# Minibinder edits against a Neiella glyoxalase-family protein

The target is a glyoxalase/fosfomycin resistance/dioxygenase domain-containing protein from Neiella.

Target sequence: MSVQFDHFNISAPMEVLLIEKEFFHRVFGFAAGSRPQFAKEGYWLYNGEQAVIHLSKSDNHSNQNENGYLDHIAFRMTGLASLLTTLEELKVPFRRQVNEHLNMTQVFFKSPAGVGLEANFVAEFVTEALD

Starting binder sequence: DDDDDDEEETVTYYYMAYGDEDEGEDIADELFDLLTSLPDVIVQMDSRDEDEDDDDGEYEGYAIHFRVRYDKDDKEARKKVEDIVDKVLNQ

The predicted pose of the binder on its target:
Amino acid sequence: MSVQFDHFNISAPMEVLLIEKEFFHRVFGFAAGSRPQFAKEGYWLYNGEQAVIHLSKSDNHSNQNENGYLDHIAFRMTGLASLLTTLEELKVPFRRQVNEHLNMTQVFFKSPAGVGLEANFVAEFVTEALD
Amino acid sequence: DDDDDDEEETVTYYYMAYGDEDEGEDIADELFDLLTSLPDVIVQMDSRDEDEDDDDGEYEGYAIHFRVRYDKDDKEARKKVEDIVDKVLNQ
């Protein structure tokens, strides 16, 4: 028996998904790509050859501004300074945490649909104060 | 004359939580959650373990640096931010 992570799915109205699609492209570089024809409209967002985020049209879901049990999903990245610049340009609130035990910087923020996100950066740190 | 004539006010805070670093992380988490719940407020935070002594590298506390931005004429946002900061950091 083997198990591999495949994807997360985000269900929202189409106008939310269009913003979500652009956000994941700008922040993580995930690009919309090949997707089978389903009855519901949507996008598959690719990291290389794997569609790691699926976006599905739904009018039956609501904004996730509440503290749910699924707090966030995390992606390992490189380019901490570039990510922070992107979040600044997008006016996205963030908390960066230097975690010496894990030898990394973690950056917490939310997508436009309210999905909790973490980008983490092994052996990358910033030393400038905020301001 | 006002040289930061942009319509935003930026306020920067610094807080050092001494002792247990888990308590500092909880403070940072709570503060970030409460501040980001305010519409019209943008918060950016940096939190980390801090060494006060550059000789030994001993743990001295958990530093929380954050800045909040909102419309400079939005007195409601300013009050809510001030109330949250006071509630969390000055309990």

All structures and binding outcomes here are computed predictions, not measurements.

## F32M

In the starting binder, the first baseline, Phe32 of helix 1 rests against target Pro93, Phe94 and Arg95. If it becomes methionine, the mutant is predicted to roughly match the baseline, which stays in place. Met32 has no lasting contact, but the binder shifts and its Tyr18 meets target Val92, perhaps offsetting the loss.

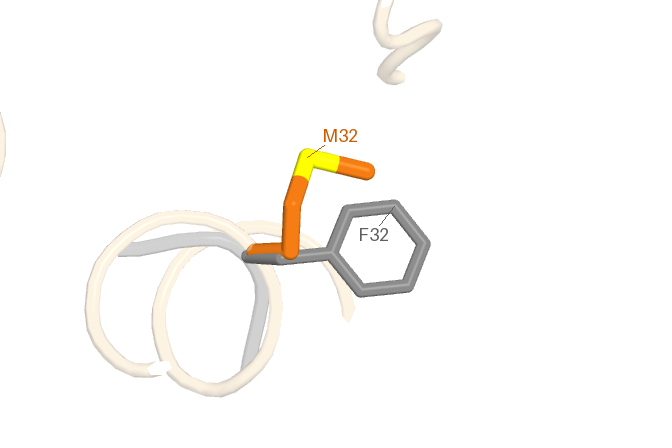
F32M, with the old binder overlaid on the new pose: old side chain gray, new orange, and no target residue (otherwise blue) near enough to draw. Dashes in these pictures mark polar contacts in a single prediction; the description keeps to bonds found in a majority of the models.

## M45L + R48Y + Y62W

On binder strand 2, Met45 pairs its backbone with target Phe94 and Arg96, while Arg48 touches target Val98 and hydrogen-bonds to the Val126 backbone. Binder Tyr62, on strand 3, hydrogen-bonds to target Gln97. Following these edits, the binder is expected to bind far less tightly. In a shifted pose, Leu45 keeps the pairing, but Tyr48 and Trp62 lose their predecessors' hydrogen bonds, a plausible cost.

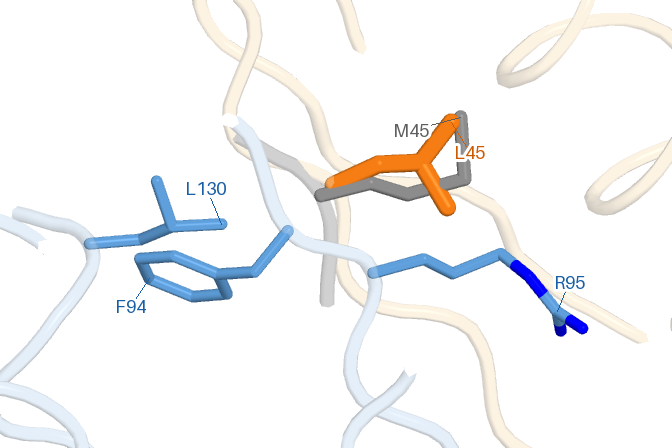
M45L beside target Phe94, Arg95 and Leu130.

## A28L + I42M + R67N

Binder Ala28 (helix 1) grazes target Arg95, and Ile42 (strand 2) grazes Lys91 and Pro93. Binder Arg67 (strand 3) hydrogen-bonds to the backbone of target Asp131. In the model, this combination appears highly detrimental to binding. The binder shifts, with Leu28 and Met42 packing more fully, but Asn67 only brushes target Leu130. Losing arginine's reach may outweigh the added packing.

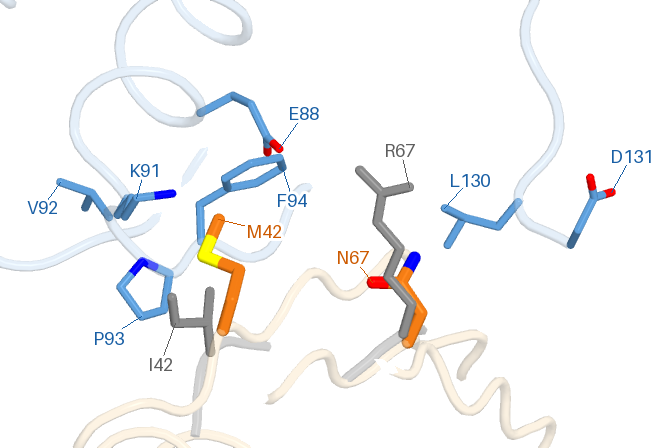
I42M and R67N with target Glu88, Lys91 to Phe94, Leu130 and Asp131.

## E21F

Glu21, on binder helix 1, hydrogen-bonds to target His101. Predicted binding after E21F is better than the baseline's, and this mutant becomes the baseline. Phe21 lies against target Gln97, Asn99 and His101, suggesting that this polar patch offers a ring useful surface. The pose also adjusts, letting binder Glu25 hydrogen-bond to target Gln97 and binder Arg67 touch target Leu130.

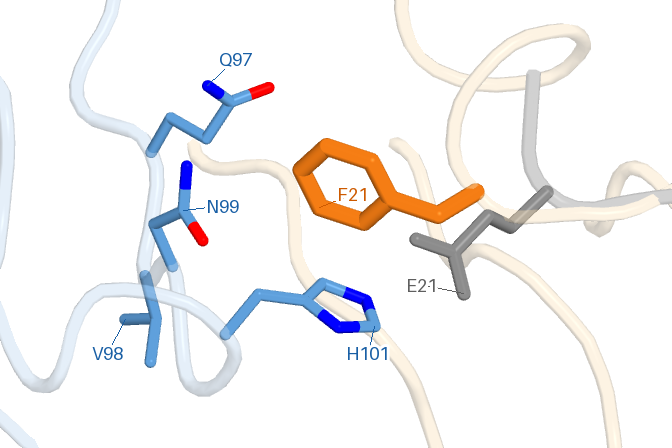
E21F beside target Gln97, Val98, Asn99 and His101.

## F21V + A28I + Y62D

Binder Phe21 covers the target patch around Gln97, Ala28 now sits against target Arg95, and Tyr62 hydrogen-bonds to Gln97. If these edits go ahead, the baseline is predicted to remain much the better binder. The mutant cannot be placed reliably, so contacts offer no explanation, though removing both aromatic rings near Gln97 may matter.

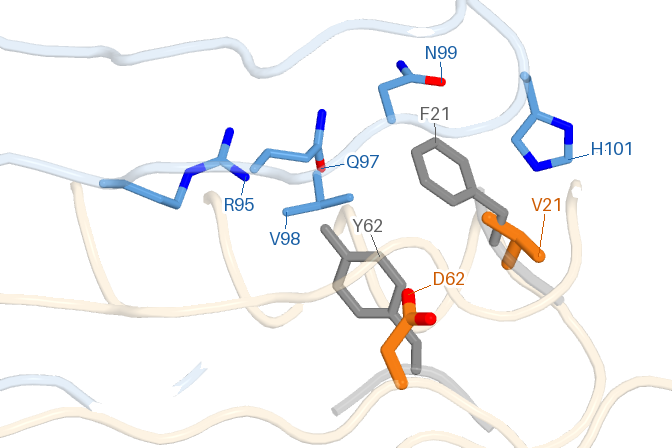
F21V and Y62D overlaid on the baseline pose, with target Arg95, Gln97, Val98, Asn99 and His101.

## F21D + Q44E + R69K

Binder Phe21 contacts target Gln97, Asn99 and His101. Gln44, on strand 2, touches target Phe94 and hydrogen-bonds to Glu88, which binder Arg69 on strand 3 just reaches. Following these edits, the binder is expected to bind less tightly. It adopts another pose, with no edited residue in steady contact. Loss of the ring, or repulsion between Glu44 and target Glu88, could contribute.

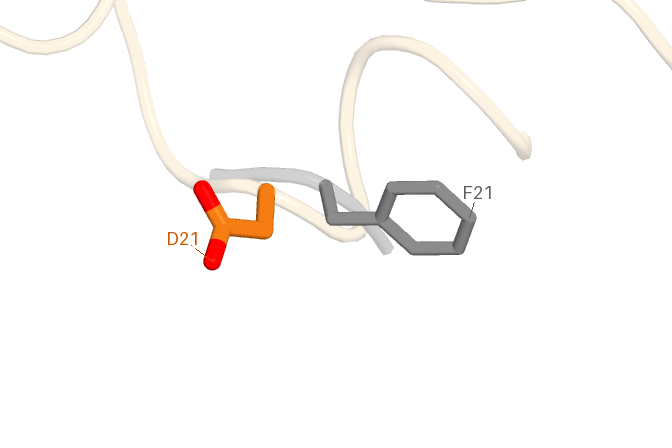
F21D, with the old binder overlaid on the new pose and no target residue within drawing range.

## Y14R + E25K + M45I

Tyr14, on binder strand 1, has no stable target contact. Binder Glu25, on helix 1, hydrogen-bonds to target Gln97, and Met45 pairs with the target strand. Together the edits appear strongly detrimental to computed binding. No dependable pose emerges, leaving the cause open, although lysine cannot accept a side-chain hydrogen bond as glutamate can.

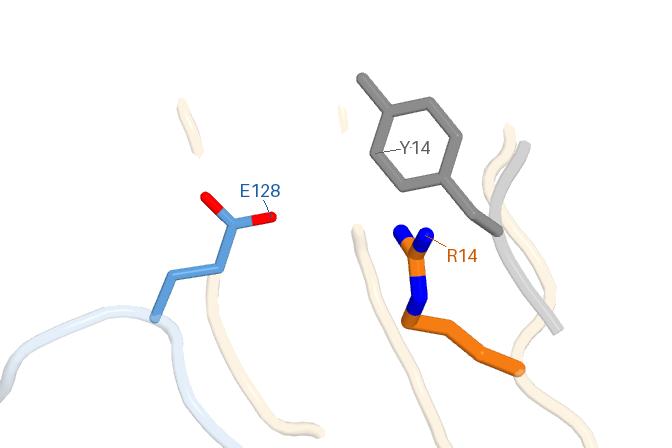
Y14R overlaid on the baseline pose, with target Glu128.

## D46W

Asp46, on binder strand 2, forms a salt bridge with target Arg96 and touches Leu130. Modelled binding after D46W is far worse than the baseline's. Trp46 contacts both residues and hydrogen-bonds to target Glu128, but the salt bridge disappears, as do hydrogen bonds from binder Gln44 to target Glu88 and binder Arg67 to target Asp131. A small acid probably suits this spot because it balances Arg96 without disturbing neighbouring contacts.

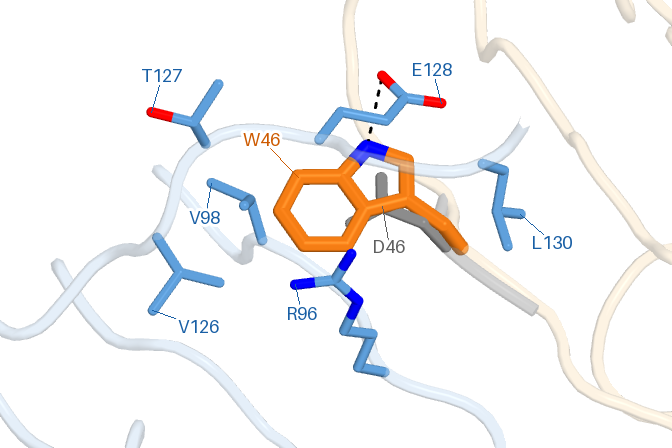
D46W among target Arg96, Val98, Val126 to Glu128 and Leu130.

## E25D + V43G + R67H

Binder Glu25 hydrogen-bonds to target Gln97, Val43 on strand 2 pairs with target Phe94, and Arg67 holds the backbone of target Leu130 and Asp131. If all are replaced, the baseline is predicted to be the better binder by far. The mutant sits differently and loses all these contacts. Shorter side chains may fail to reach, and flexible glycine may loosen the strand.

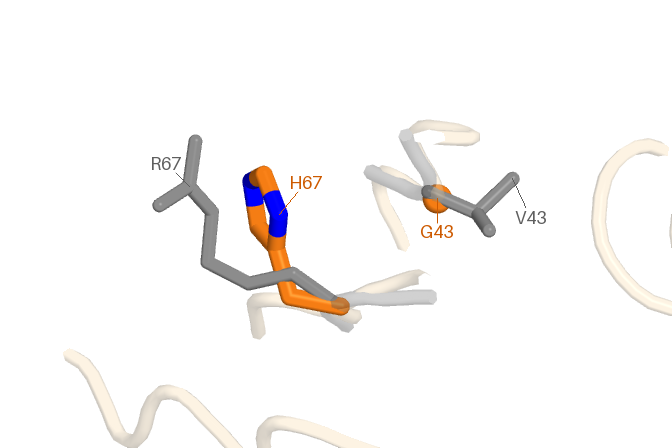
R67H and V43G, with the old binder overlaid on the new pose and no target residue close enough to show.

## M45I

Binder Met45 makes backbone hydrogen bonds with target Phe94 and Arg96 and leans on Arg95. Following M45I alone, the binder is expected to bind less tightly. Ile45 holds no steady contact, binder Tyr62 loses its bond to target Gln97, and binder Arg67 loses its packing. Isoleucine's branch near the backbone may fit poorly among these particular neighbours.

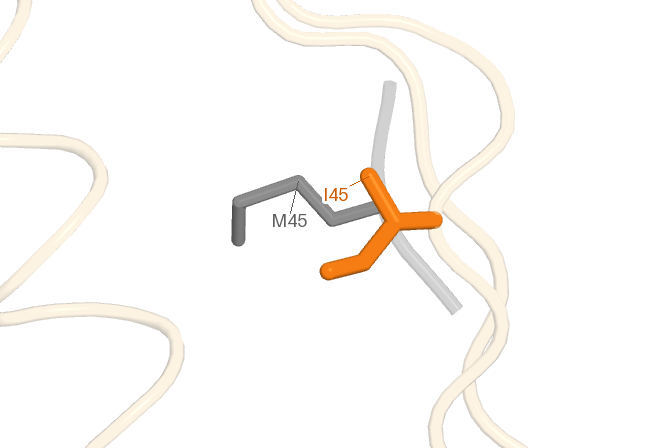
M45I, with the old binder overlaid on the new pose and no target residue near enough to draw.

## Q44N + M45V + H65Y

Binder Gln44 hydrogen-bonds to target Glu88, Met45 lies against target Arg95, and His65 on strand 3 touches target Leu130. This set appears very detrimental to predicted binding. Val45 keeps the strand pairing but leaves Arg95, Asn44 bonds to the target Phe94 backbone instead, and Tyr65 disengages. A new salt bridge from binder Arg67 to Glu88 seemingly cannot compensate.

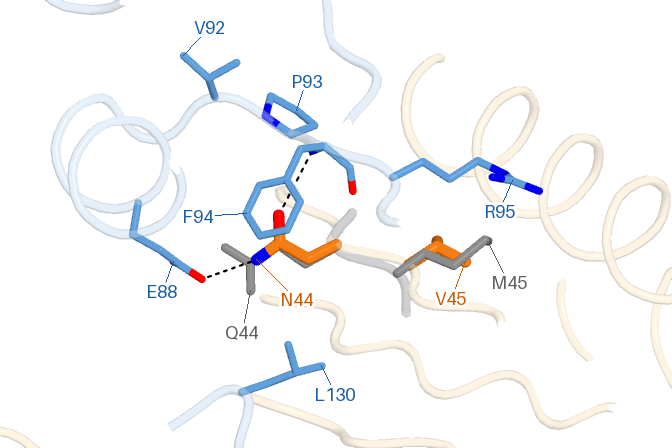
M45V and Q44N with target Glu88, Val92 to Arg95 and Leu130.

## I42Y + S47P + E50D

On binder strand 2, Ile42 touches target Lys91 and Ser47 pairs with target Arg96 and Val98. Glu50, in a binder loop, has no lasting contact. Computed binding after these edits is worse than the baseline's. The pose changes, and none of the new residues engages steadily. Proline lacks a backbone NH, so it plausibly interrupts the pairing.

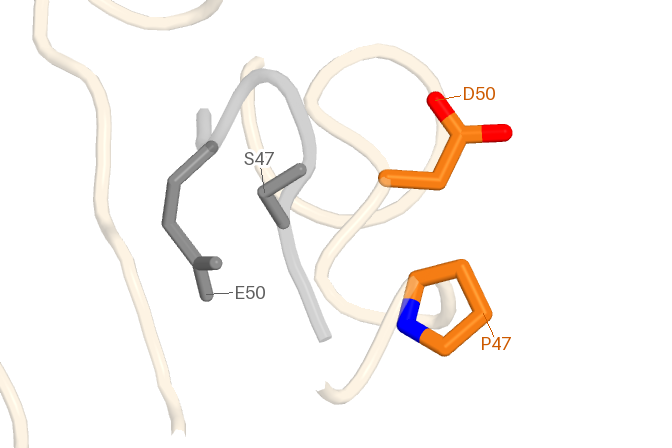
S47P and E50D, with the old binder overlaid on the new pose and no target residue within drawing range.

## D29E + M45I + S47M

Asp29, on binder helix 1, forms a salt bridge with target Arg95, while binder Met45 and Ser47 pair with the target strand. If these edits go ahead, the baseline is predicted to be outperformed, so this mutant replaces it.

The pairing persists, Glu29 and Ile45 lie against Arg95, and Met47 adds packing on target Gln97. That may outweigh the lost salt bridge, the lost bond from binder Tyr62 to Gln97, and Glu29's nearness to the like-charged target Asp71. M45I is unfavorable alone, so its companions seem to accommodate or offset it.

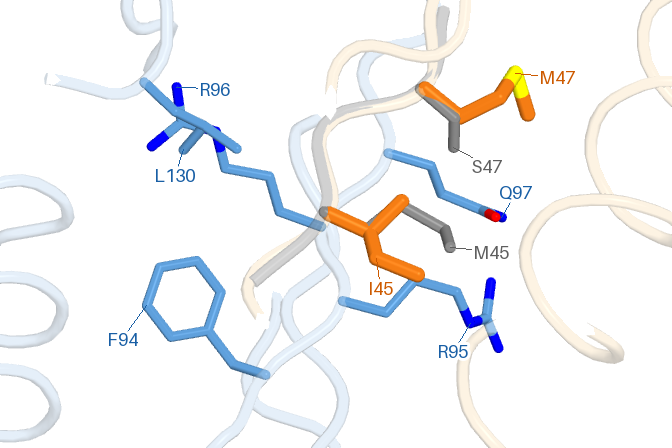
M45I and S47M beside target Phe94 to Gln97 and Leu130.

## E29K + D49E + F66M

Binder Glu29 touches target Arg95 and sits near Asp71. Binder Asp49 (strand 2) skims target Val98, Asn99 and His101, and Phe66 (strand 3) skims Leu130. Following these edits, the binder is expected to bind more tightly and becomes the baseline.

Lys29 stays against Arg95 and forms a salt bridge with Asp71. Turning repulsion into attraction is a plausible benefit, though no mutant isolates it. Met66 remains peripheral, Glu49 approaches the like-charged target Glu100, and binder Asp46 and Arg48 gain contact with target Glu128.

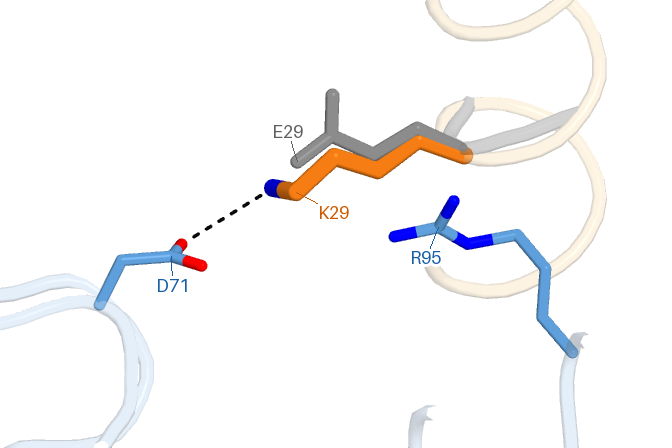
E29K with target Asp71 and Arg95.

## Q44N + R48P + E49L

Binder Gln44 hydrogen-bonds to target Glu88, and Glu49 lies near target Glu100. Binder Arg48 contacts target Val98, Glu128 and the Val126 backbone. The edits appear detrimental to modelled binding. Leu49 gains packing on Val98 and Glu100, but Pro48 has no stable contact and Asn44 trades Glu88 for the target Phe94 backbone. Those losses probably outweigh the relief of charge repulsion.

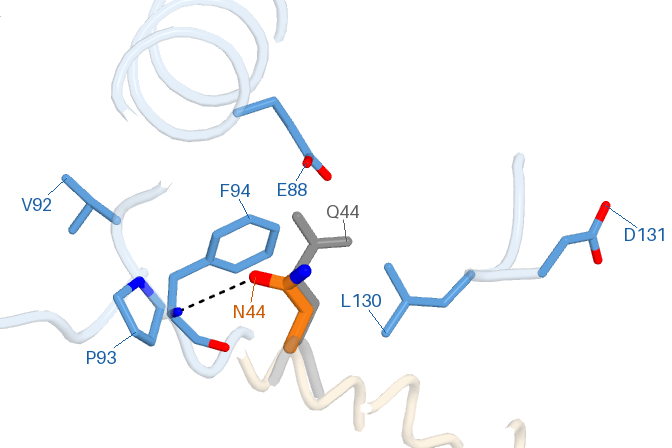
Q44N with target Glu88, Val92 to Phe94, Leu130 and Asp131.

## Q44L + I45A + R48L

Binder Gln44 bonds to target Glu88, Ile45 pairs with target Phe94 and Arg96, and Arg48 reaches target Val126. Predicted binding after these edits is far worse than the baseline's. Binder Leu44 and Ala45 disengage and Val43 loses its pairing. Leu48 now pairs with target Arg96 and Val98, the usual partners of binder position 47, suggesting that the strand slips out of register.

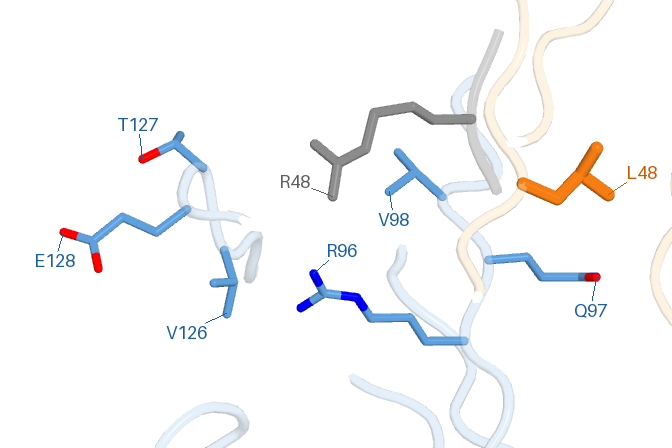
R48L with target Arg96 to Val98 and Val126 to Glu128.

## The resulting design

The best design carries E21F + D29K + M45I + S47M + D49E + F66M relative to the start. It is predicted to bind far better than the starting binder, with a confidently modelled interface.

Final sequence: DDDDDDEEETVTYYYMAYGDFDEGEDIAKELFDLLTSLPDVIVQIDMREEDEDDDDGEYEGYAIHMRVRYDKDDKEARKKVEDIVDKVLNQ

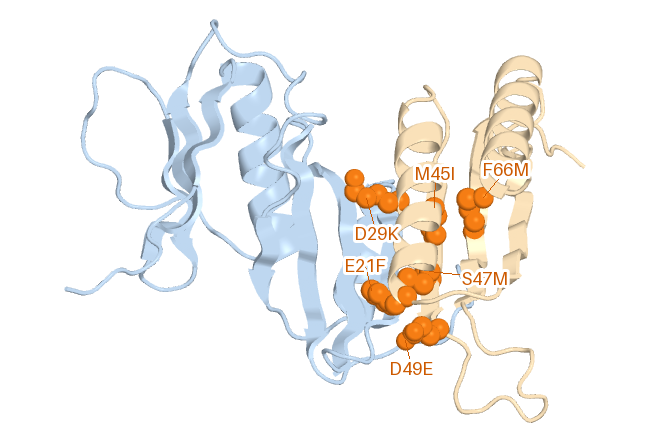
The whole final complex, with the target pale blue, the binder pale orange and side chains that differ from the start as orange spheres.

## What this target wants from a binder

The predictions favor a binder strand whose positions 43, 45 and 47 pair with the backbone of target Phe94, Arg96 and Val98. Along it, they favor glutamine at 44 to reach target Glu88, aspartate at 46 opposite target Arg96, and arginine at 48 for the target Val126 backbone. Isoleucine at 45 and methionine at 47 cover target Arg95 and Gln97, though the isoleucine is favored only in combination.

Around the strand, the preferred binder has an aromatic ring at 21 against target Gln97 and Asn99, the only gain traced to a single edit. It also has glutamate at 25 for target Gln97, lysine at 29 facing target Asp71, and arginine at 67 reaching target Leu130 and Asp131.

The predictions argue against tryptophan at binder position 46. Less certainly, since these edits come in groups, they disfavor glycine or proline in the pairing strand and shorter side chains at 21, 44, 48 and 67. Added packing often fails to repay a lost polar contact.